# Redesigning a minibinder for a Planctomycetota carbohydrate-binding domain-containing protein

The target is a carbohydrate-binding domain-containing protein from Planctomycetota.

Target sequence: MPSFGELEGRPLFAELRMGWDPAGLAFCLRVVGKSQTPWCRESRIEDSDGLRLWIDTRDTHNIHRASRFCHQFVFLPAGGGNLQKAPVARRLTIHRARENPKPIGDRLLRCVSQSFHDGYEIQGWIAADAMTGYDPSEHPRLGFCYAVIDRQLGWQTFSLGPDFPIEEDPSLWGTLELADS

Starting binder: MTKKEQKEYLRENYEEVLKKQGYKLEEGSELLKVELDKDFVEYEFRDKDGEIFKVIFPFDEDFIFN

The two are predicted to dock like this:
Amino acid sequence: MPSFGELEGRPLFAELRMGWDPAGLAFCLRVVGKSQTPWCRESRIEDSDGLRLWIDTRDTHNIHRASRFCHQFVFLPAGGGNLQKAPVARRLTIHRARENPKPIGDRLLRCVSQSFHDGYEIQGWIAADAMTGYDPSEHPRLGFCYAVIDRQLGWQTFSLGPDFPIEEDPSLWGTLELADS
Amino acid sequence: MTKKEQKEYLRENYEEVLKKQGYKLEEGSELLKVELDKDFVEYEFRDKDGEIFKVIFPFDEDFIFN
Repeated sequence: MPSFGELEGRPLFAELRMGWDPAGLAFCLRVVGKSQTPWCRESRIEDSDGLRLWIDTRDTHNIHRASRFCHQFVFLPAGGGNLQKAPVARRLTIHRARENPKPIGDRLLRCVSQSFHDGYEIQGWIAADAMTGYDPSEHPRLGFCYAVIDRQLGWQTFSLGPDFPIEEDPSLWGTLELADS
Repeated sequence: MTKKEQKEYLRENYEEVLKKQGYKLEEGSELLKVELDKDFVEYEFRDKDGEIFKVIFPFDEDFIFN
């Protein structure tokens, strides 16, 4: 049975829960308090409403530029396809990284979105093979940060505000410890 | 499979389809509608409290039907 850790940032409008097993990471993001549909475009993924995750499979807090073990993932509740209704999951390069993770194949990232009256939910998956160096038995601590970006509601981040360069500097990330169950 | 056959499969097997997508469906949810598009699948449910919600994921024919 996979082991899940619950992660709660300091939510103003979003709640993120994380889980893991040897095959990858799972998450559930719930955003509430919206009166406008999320603005999402696959062609403008970095401008879109949604979730960003940063993962360092080596939990290296003394580096300021991303290594090949540092990953950025984006999950959008919509914006894919001709009608822009399909959810989107992508791994993006980290700006100014010293080295990028190995390329990933198809179907290593998954997401399902749920819409409701005043918000949305994303249930997503990051396969182990989408993360260079993911090995919970040898490296049970992950460098970790998230941001929920919303044009209506603003940014919600793990621990630091949007003024900090969390997108590029792994020394600013927290730690997620992968506990056995 | 034809589009009609795909939609019927999605309707009849929605629990298996959602499980394969990694989505945990709340117990007591009642399927009301299926929409199939070339880019997405959308399910509409009523939860145990009577509230309507929609679940949507990308349409990947090879993954969903194999």

Every structure and binding outcome described here comes from prediction rather than measurement.

## What happens with leucine in place of both Ile56 and Asp60?

The variant scores far below the starting design. The binder's Ile56, in its third strand, originally rests against target Lys85, Pro87 and Ser113, while Asp60, in a loop, forms a salt bridge with target Arg107. Leucine cannot supply that charge, which may contribute, but the variant has no reliable pose in which to check.

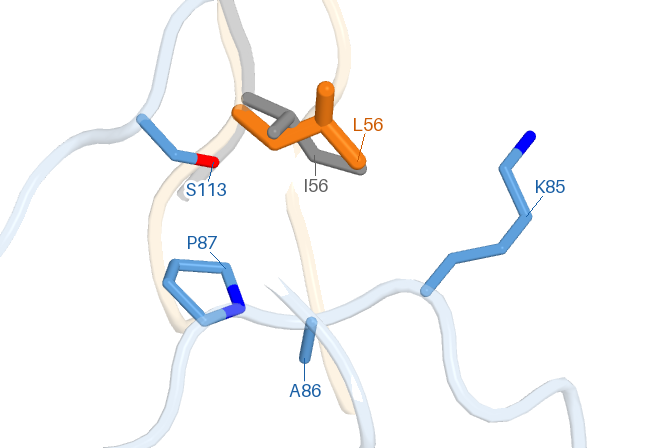
Leucine in place of Ile56 near target Lys85, Ala86, Pro87 and Ser113, with the old side chain gray, the new one orange and target residues blue. Throughout, dashed lines are the polar contacts of just the one model drawn; the discussion ignores those that don't recur across predictions.

## How do arginine in place of Gln21 and phenylalanine in place of Lys38 fare?

The pair underperforms in silico. The binder's Gln21, in the first helix, only grazes target Arg110 and Val112, and its loop residue Lys38 brushes target Asn82. The new arginine might repel Arg110, though the variant's placement is too uncertain to blame either substitution.

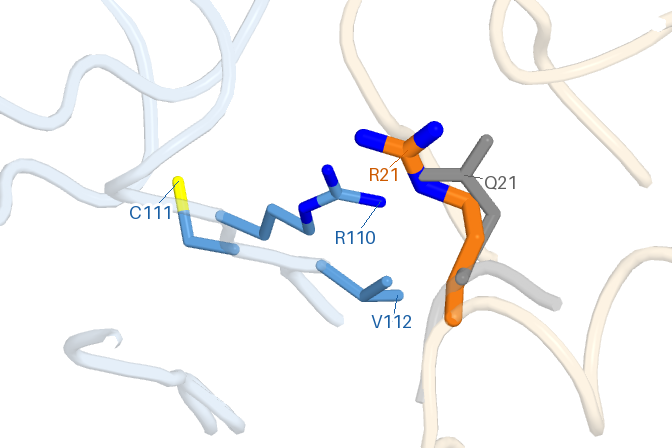
Arginine in place of Gln21, beside target Arg110, Cys111 and Val112.

## What about histidine in place of Glu42 and tyrosine in place of Phe53?

The calculation strongly disfavors them. Glu42, in the binder's second strand, normally pairs with positively charged target Lys85, and Phe53, in the third, lies against target Gln114. No dependable complex emerges for the variant. A mostly neutral histidine probably forfeits the salt bridge, while the effect of tyrosine's hydroxyl is unknown.

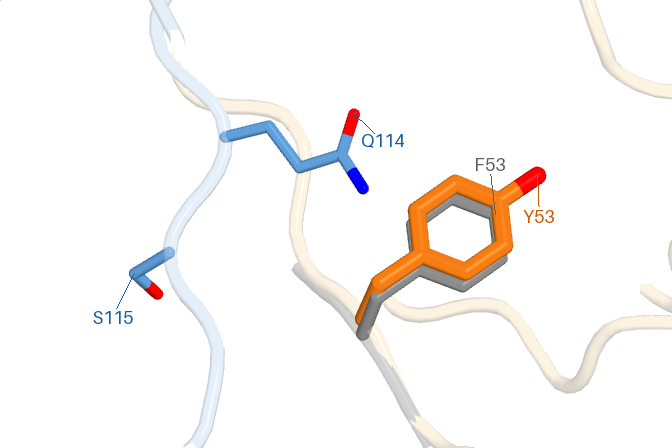
Tyrosine in place of Phe53, overlaid on the earlier pose near target Gln114 and Ser115.

## What does tyrosine in place of Glu42 do alone?

Its predicted effect is sharply negative. This single substitution leaves the binder without a convincing pose. Tyrosine is bulky and uncharged, so this step and the previous one both suggest that target Lys85 needs an acidic partner here.

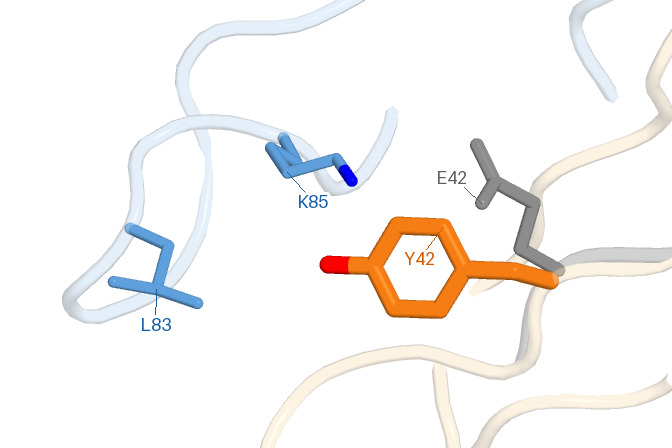
Tyrosine in place of Glu42, overlaid on the earlier pose near target Leu83 and Lys85.

## How does histidine in place of Phe57 compare?

It is expected to hurt badly. Phe57, in the binder's third strand, makes a hydrophobic contact with target Val112. Histidine keeps a ring but is more polar, and likely a poor partner for valine. The prediction no longer settles on a binding arrangement.

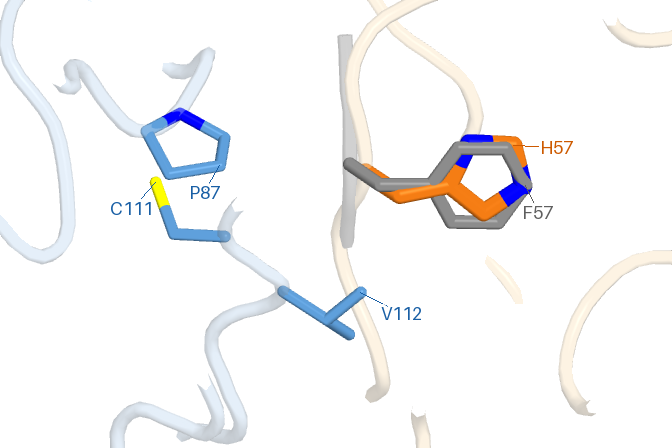
Histidine in place of Phe57, overlaid on the earlier pose near target Pro87, Cys111 and Val112.

## What comes of tyrosine in place of Lys20 and lysine in place of Val55?

Together they score far below the starting design, which remains the best so far. The binder's Lys20, in the first helix, skims target Arg110, and Val55, in the third strand, lightly meets target Val112, Ser113 and Gln114. Trading a strand-friendly valine for a long, charged side chain could unsettle this region, but there is no trustworthy pose to confirm it.

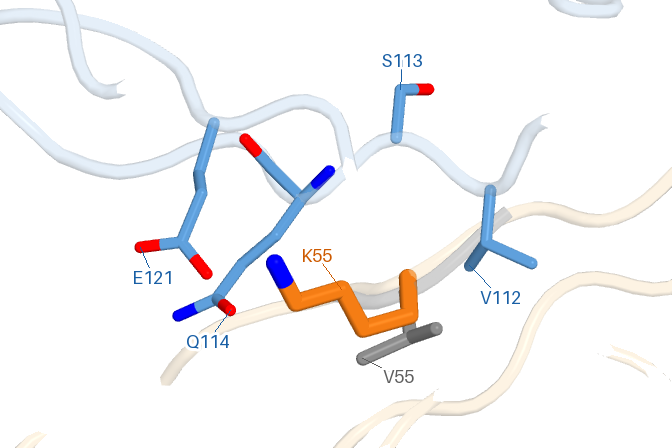
Lysine in place of Val55, overlaid on the earlier pose near target Val112, Ser113, Gln114 and Glu121.

## What is the effect of isoleucine in place of Lys24?

This substitution outperforms the starting design in silico and is carried forward. With either side chain, this binder loop position hydrogen-bonds through its backbone to target Gln123, so the contacts do not explain the gain. Perhaps the branched isoleucine steadies the loop.

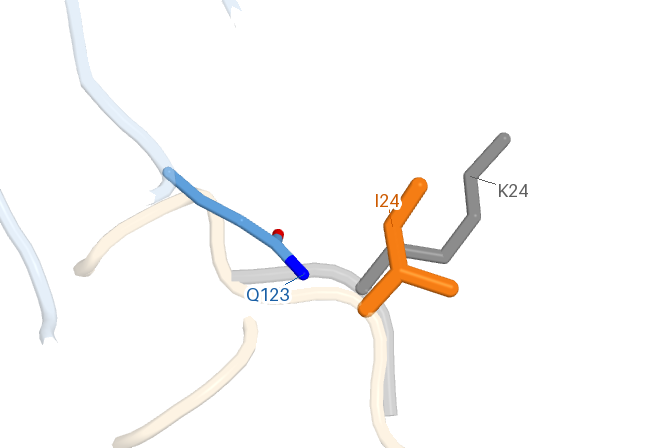
Isoleucine in place of Lys24, beside target Gln123.

## How do glutamine in place of Lys54 and alanine in place of Pro58 fare?

The calculation favors the pair, and both join the best design so far. In the binder's third strand, position 54 keeps its backbone hydrogen bond with target Ser115, and glutamine adds another bond to that serine. Ala58, meanwhile, loses most of proline's contact with target Pro87. The extra bond may help, as may removing a proline from a strand, but this step cannot separate them.

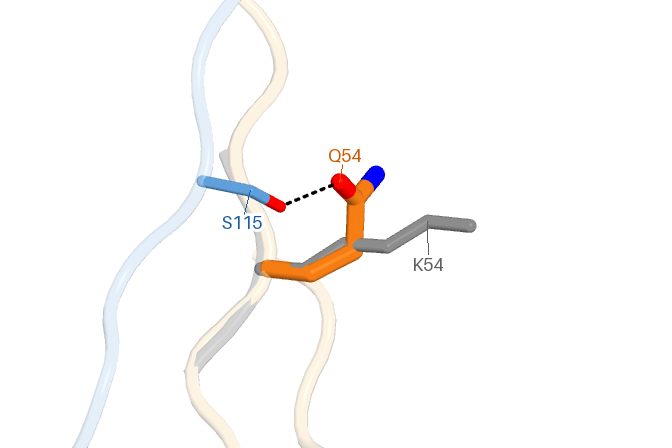
Glutamine in place of Lys54, beside target Ser115.

## What about lysine in place of both Glu15 and Glu26?

The predicted effect is roughly neutral, and neither is kept. These binder positions, in the first helix and a loop, make no lasting contact with the target before or after, which probably explains why reversing their charges matters so little.

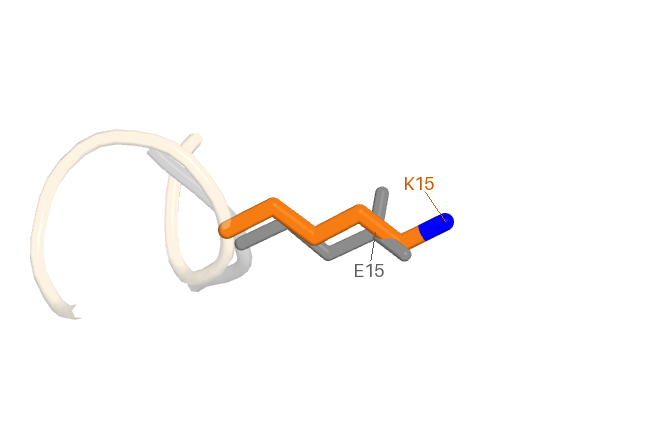
Lysine in place of Glu15, with no target residue close enough to draw.

## What happens with tryptophan in place of Asp39 and leucine in place of Phe40?

The variant scores far below the best design so far. The binder's loop residue Asp39 sits against target Gly81 and hydrogen-bonds to the backbone of Asn82. Phe40, in the binder's second strand, covers target Leu83, Lys85 and Ala86. Tryptophan may crowd this target loop and leucine may cover less of it, although the variant cannot be placed with confidence.

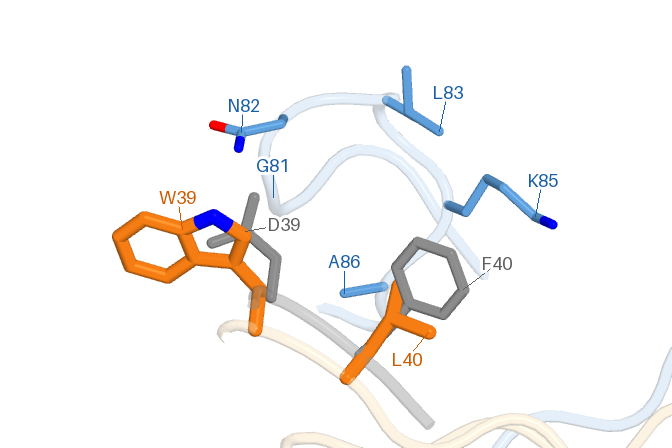
Tryptophan in place of Asp39 and leucine in place of Phe40, near target Gly81, Asn82, Leu83, Lys85 and Ala86.

## What comes of methionine in place of Leu25 and threonine in place of Ile56?

They are expected to help, and both are carried forward. Binder loop position 25 has no persistent target contact either way. Thr56 keeps the backbone hydrogen bond with target Ser113 and the contact with Pro87, but no longer leans on Lys85.

Elsewhere, the binder's Glu35 gains a salt bridge with that lysine, its Gln21 gains a hydrogen bond to target Arg110, and its Gln54 loses the extra bond to Ser115. Threonine is branched near the backbone like isoleucine, which suits a strand, whereas the leucine tried earlier is not. Its smaller size may also free Lys85 to meet Glu35. Still, neither substitution is tested alone.

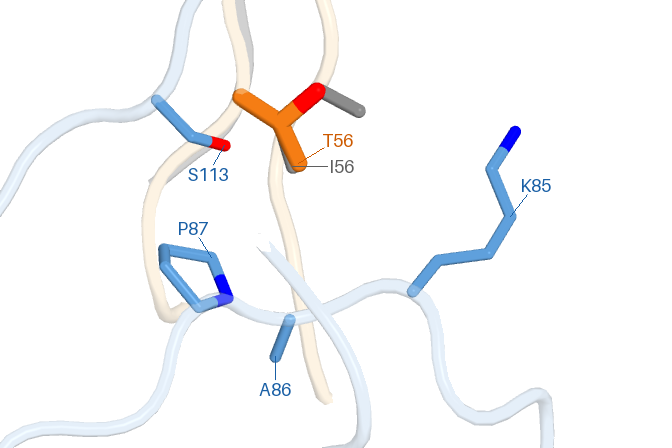
Threonine in place of Ile56, near target Lys85, Ala86, Pro87 and Ser113.

## How do glutamate in place of Lys38 and leucine in place of Ile52 compare?

They score about level with the best design so far and are dropped. The binder's Glu38 turns a glancing contact with target Asn82 into a hydrogen bond, while position 52, in the third strand, stays uninvolved. A new bond need not improve predicted binding, perhaps because it merely replaces bonds to water.

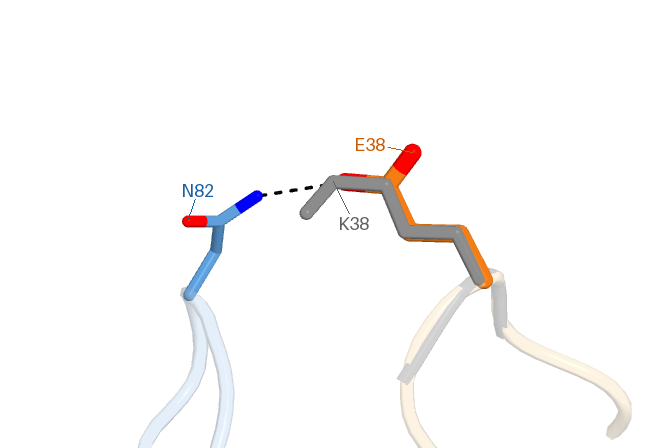
Glutamate in place of Lys38, beside target Asn82.

## What about aspartate in place of Ser29 with glutamate in place of Lys38?

This combination underperforms in silico. The binder's Glu38 again bonds to target Asn82, and loop position 29 has no regular target contact in either form. Binder Asp62 gains a salt bridge with target Arg107, while Gln21 loses its bond to target Arg110. Comparison with the previous step points tentatively to Asp29, possibly through a change in loop shape.

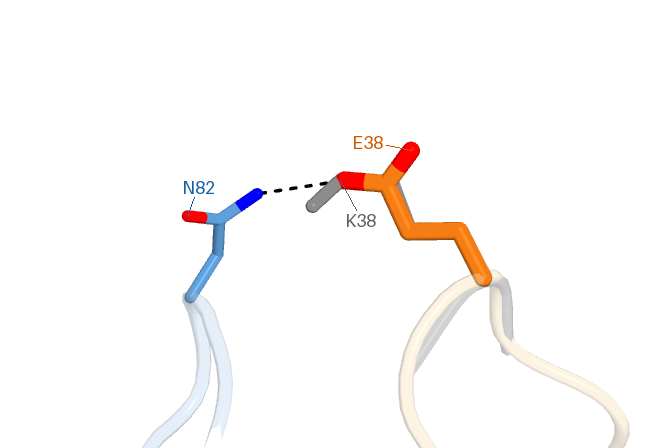
Glutamate in place of Lys38 in this variant, with target Asn82.

## What do threonine in place of Lys38 and histidine in place of Gln54 do?

The calculation finds little difference, so neither is adopted. The binder's Thr38 gives up the faint contact with target Asn82, and His54 retains the backbone bond with target Ser115, which needs no particular side chain. Binder Gln21 also loses its bond to target Arg110, suggesting that this bond is dispensable.

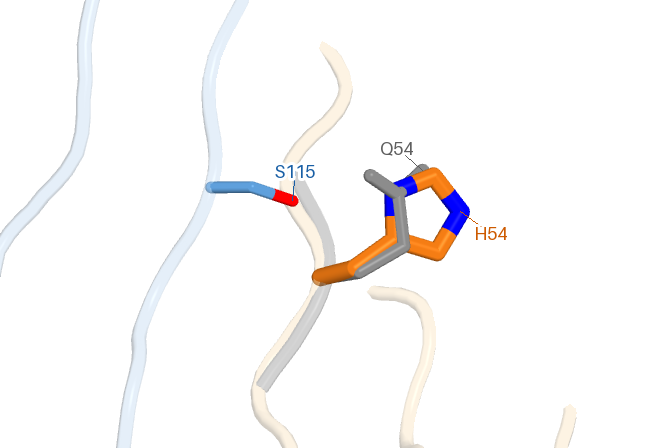
Histidine in place of Gln54, beside target Ser115.

## How do asparagine in place of Gln21 and valine in place of Phe57 fare?

Their predicted effect is negative. The binder's shorter Asn21 no longer hydrogen-bonds to target Arg110, and Val57 still meets target Val112, though with a smaller side chain. Binder Gln54 regains its extra bond to target Ser115 without making up the difference. Alongside the histidine result at position 57, this suggests a preference for a large hydrophobic group there, although Asn21 may contribute.

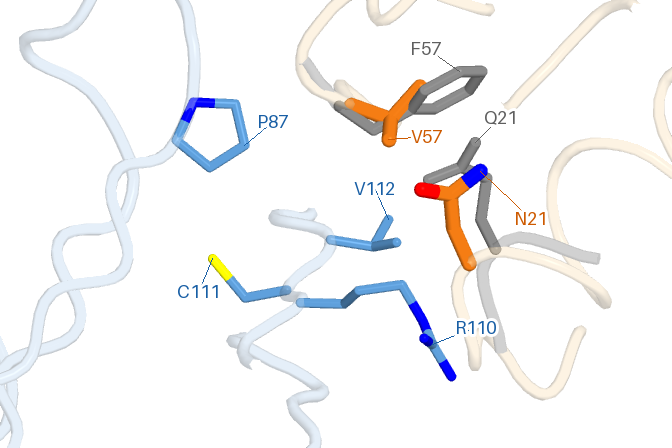
Valine in place of Phe57 and asparagine in place of Gln21, near target Pro87, Arg110, Cys111 and Val112.

## What happens with tyrosine in place of Ile24 and alanine in place of Asp60?

The calculation disfavors this pair. The binder's Tyr24 preserves the backbone bond to target Gln123, but Ala60 loses the salt bridge with target Arg107, and Gln21 lets go of target Arg110. Both variants lacking Asp60 underperform, which hints that its charge matters, though each carries a second substitution.

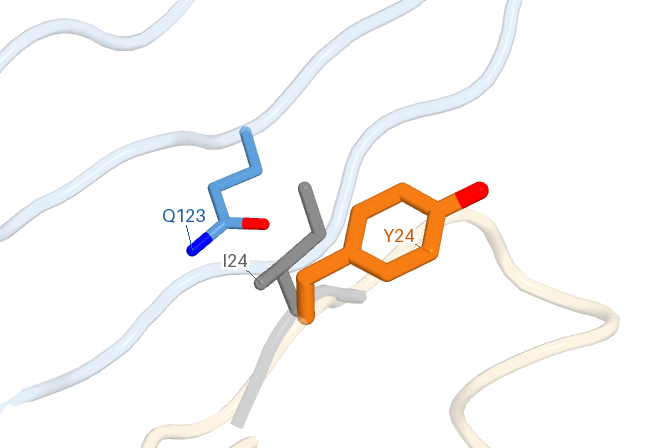
Tyrosine in place of Ile24, beside target Gln123.

## What does this target want from a binder?

The best design overall has isoleucine in place of Lys24, methionine in place of Leu25, glutamine in place of Lys54, threonine in place of Ile56 and alanine in place of Pro58. It scores far above the start, with a confidently predicted interface.

Final binder: MTKKEQKEYLRENYEEVLKKQGYIMEEGSELLKVELDKDFVEYEFRDKDGEIFQVTFAFDEDFIFN

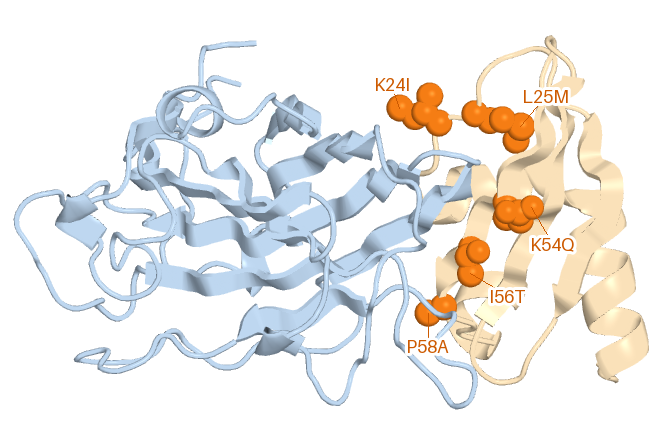
The final complex, with the target pale blue, the binder pale orange and side chains that differ from the start as orange spheres.

The predictions favor a binder strand whose positions 54 and 56 pair backbone to backbone with target Ser115 and Ser113. Position 54 accepts several polar side chains, and a small, branched threonine suits 56.

Aromatic binder residues surround this pairing: Phe57 on target Val112, Phe53 on Gln114 and Phe116, Phe40 on Leu83, Lys85 and Ala86, Tyr23 on Val112 and Gln123, and Phe63 on Arg107 and Arg110. Only Phe57 is tested alone, and the last two are never varied.

The predictions also favor acidic binder residues, with Glu42 and Glu35 facing target Lys85, Asp60 facing Arg107, and Asp39 bonding to the backbone of Asn82.

They argue most directly against an uncharged ring at binder position 42 or a polar one at 57. Paired substitutions also caution against removing the charge at 60, adding one at 55, enlarging 39, or shrinking 40 or 57.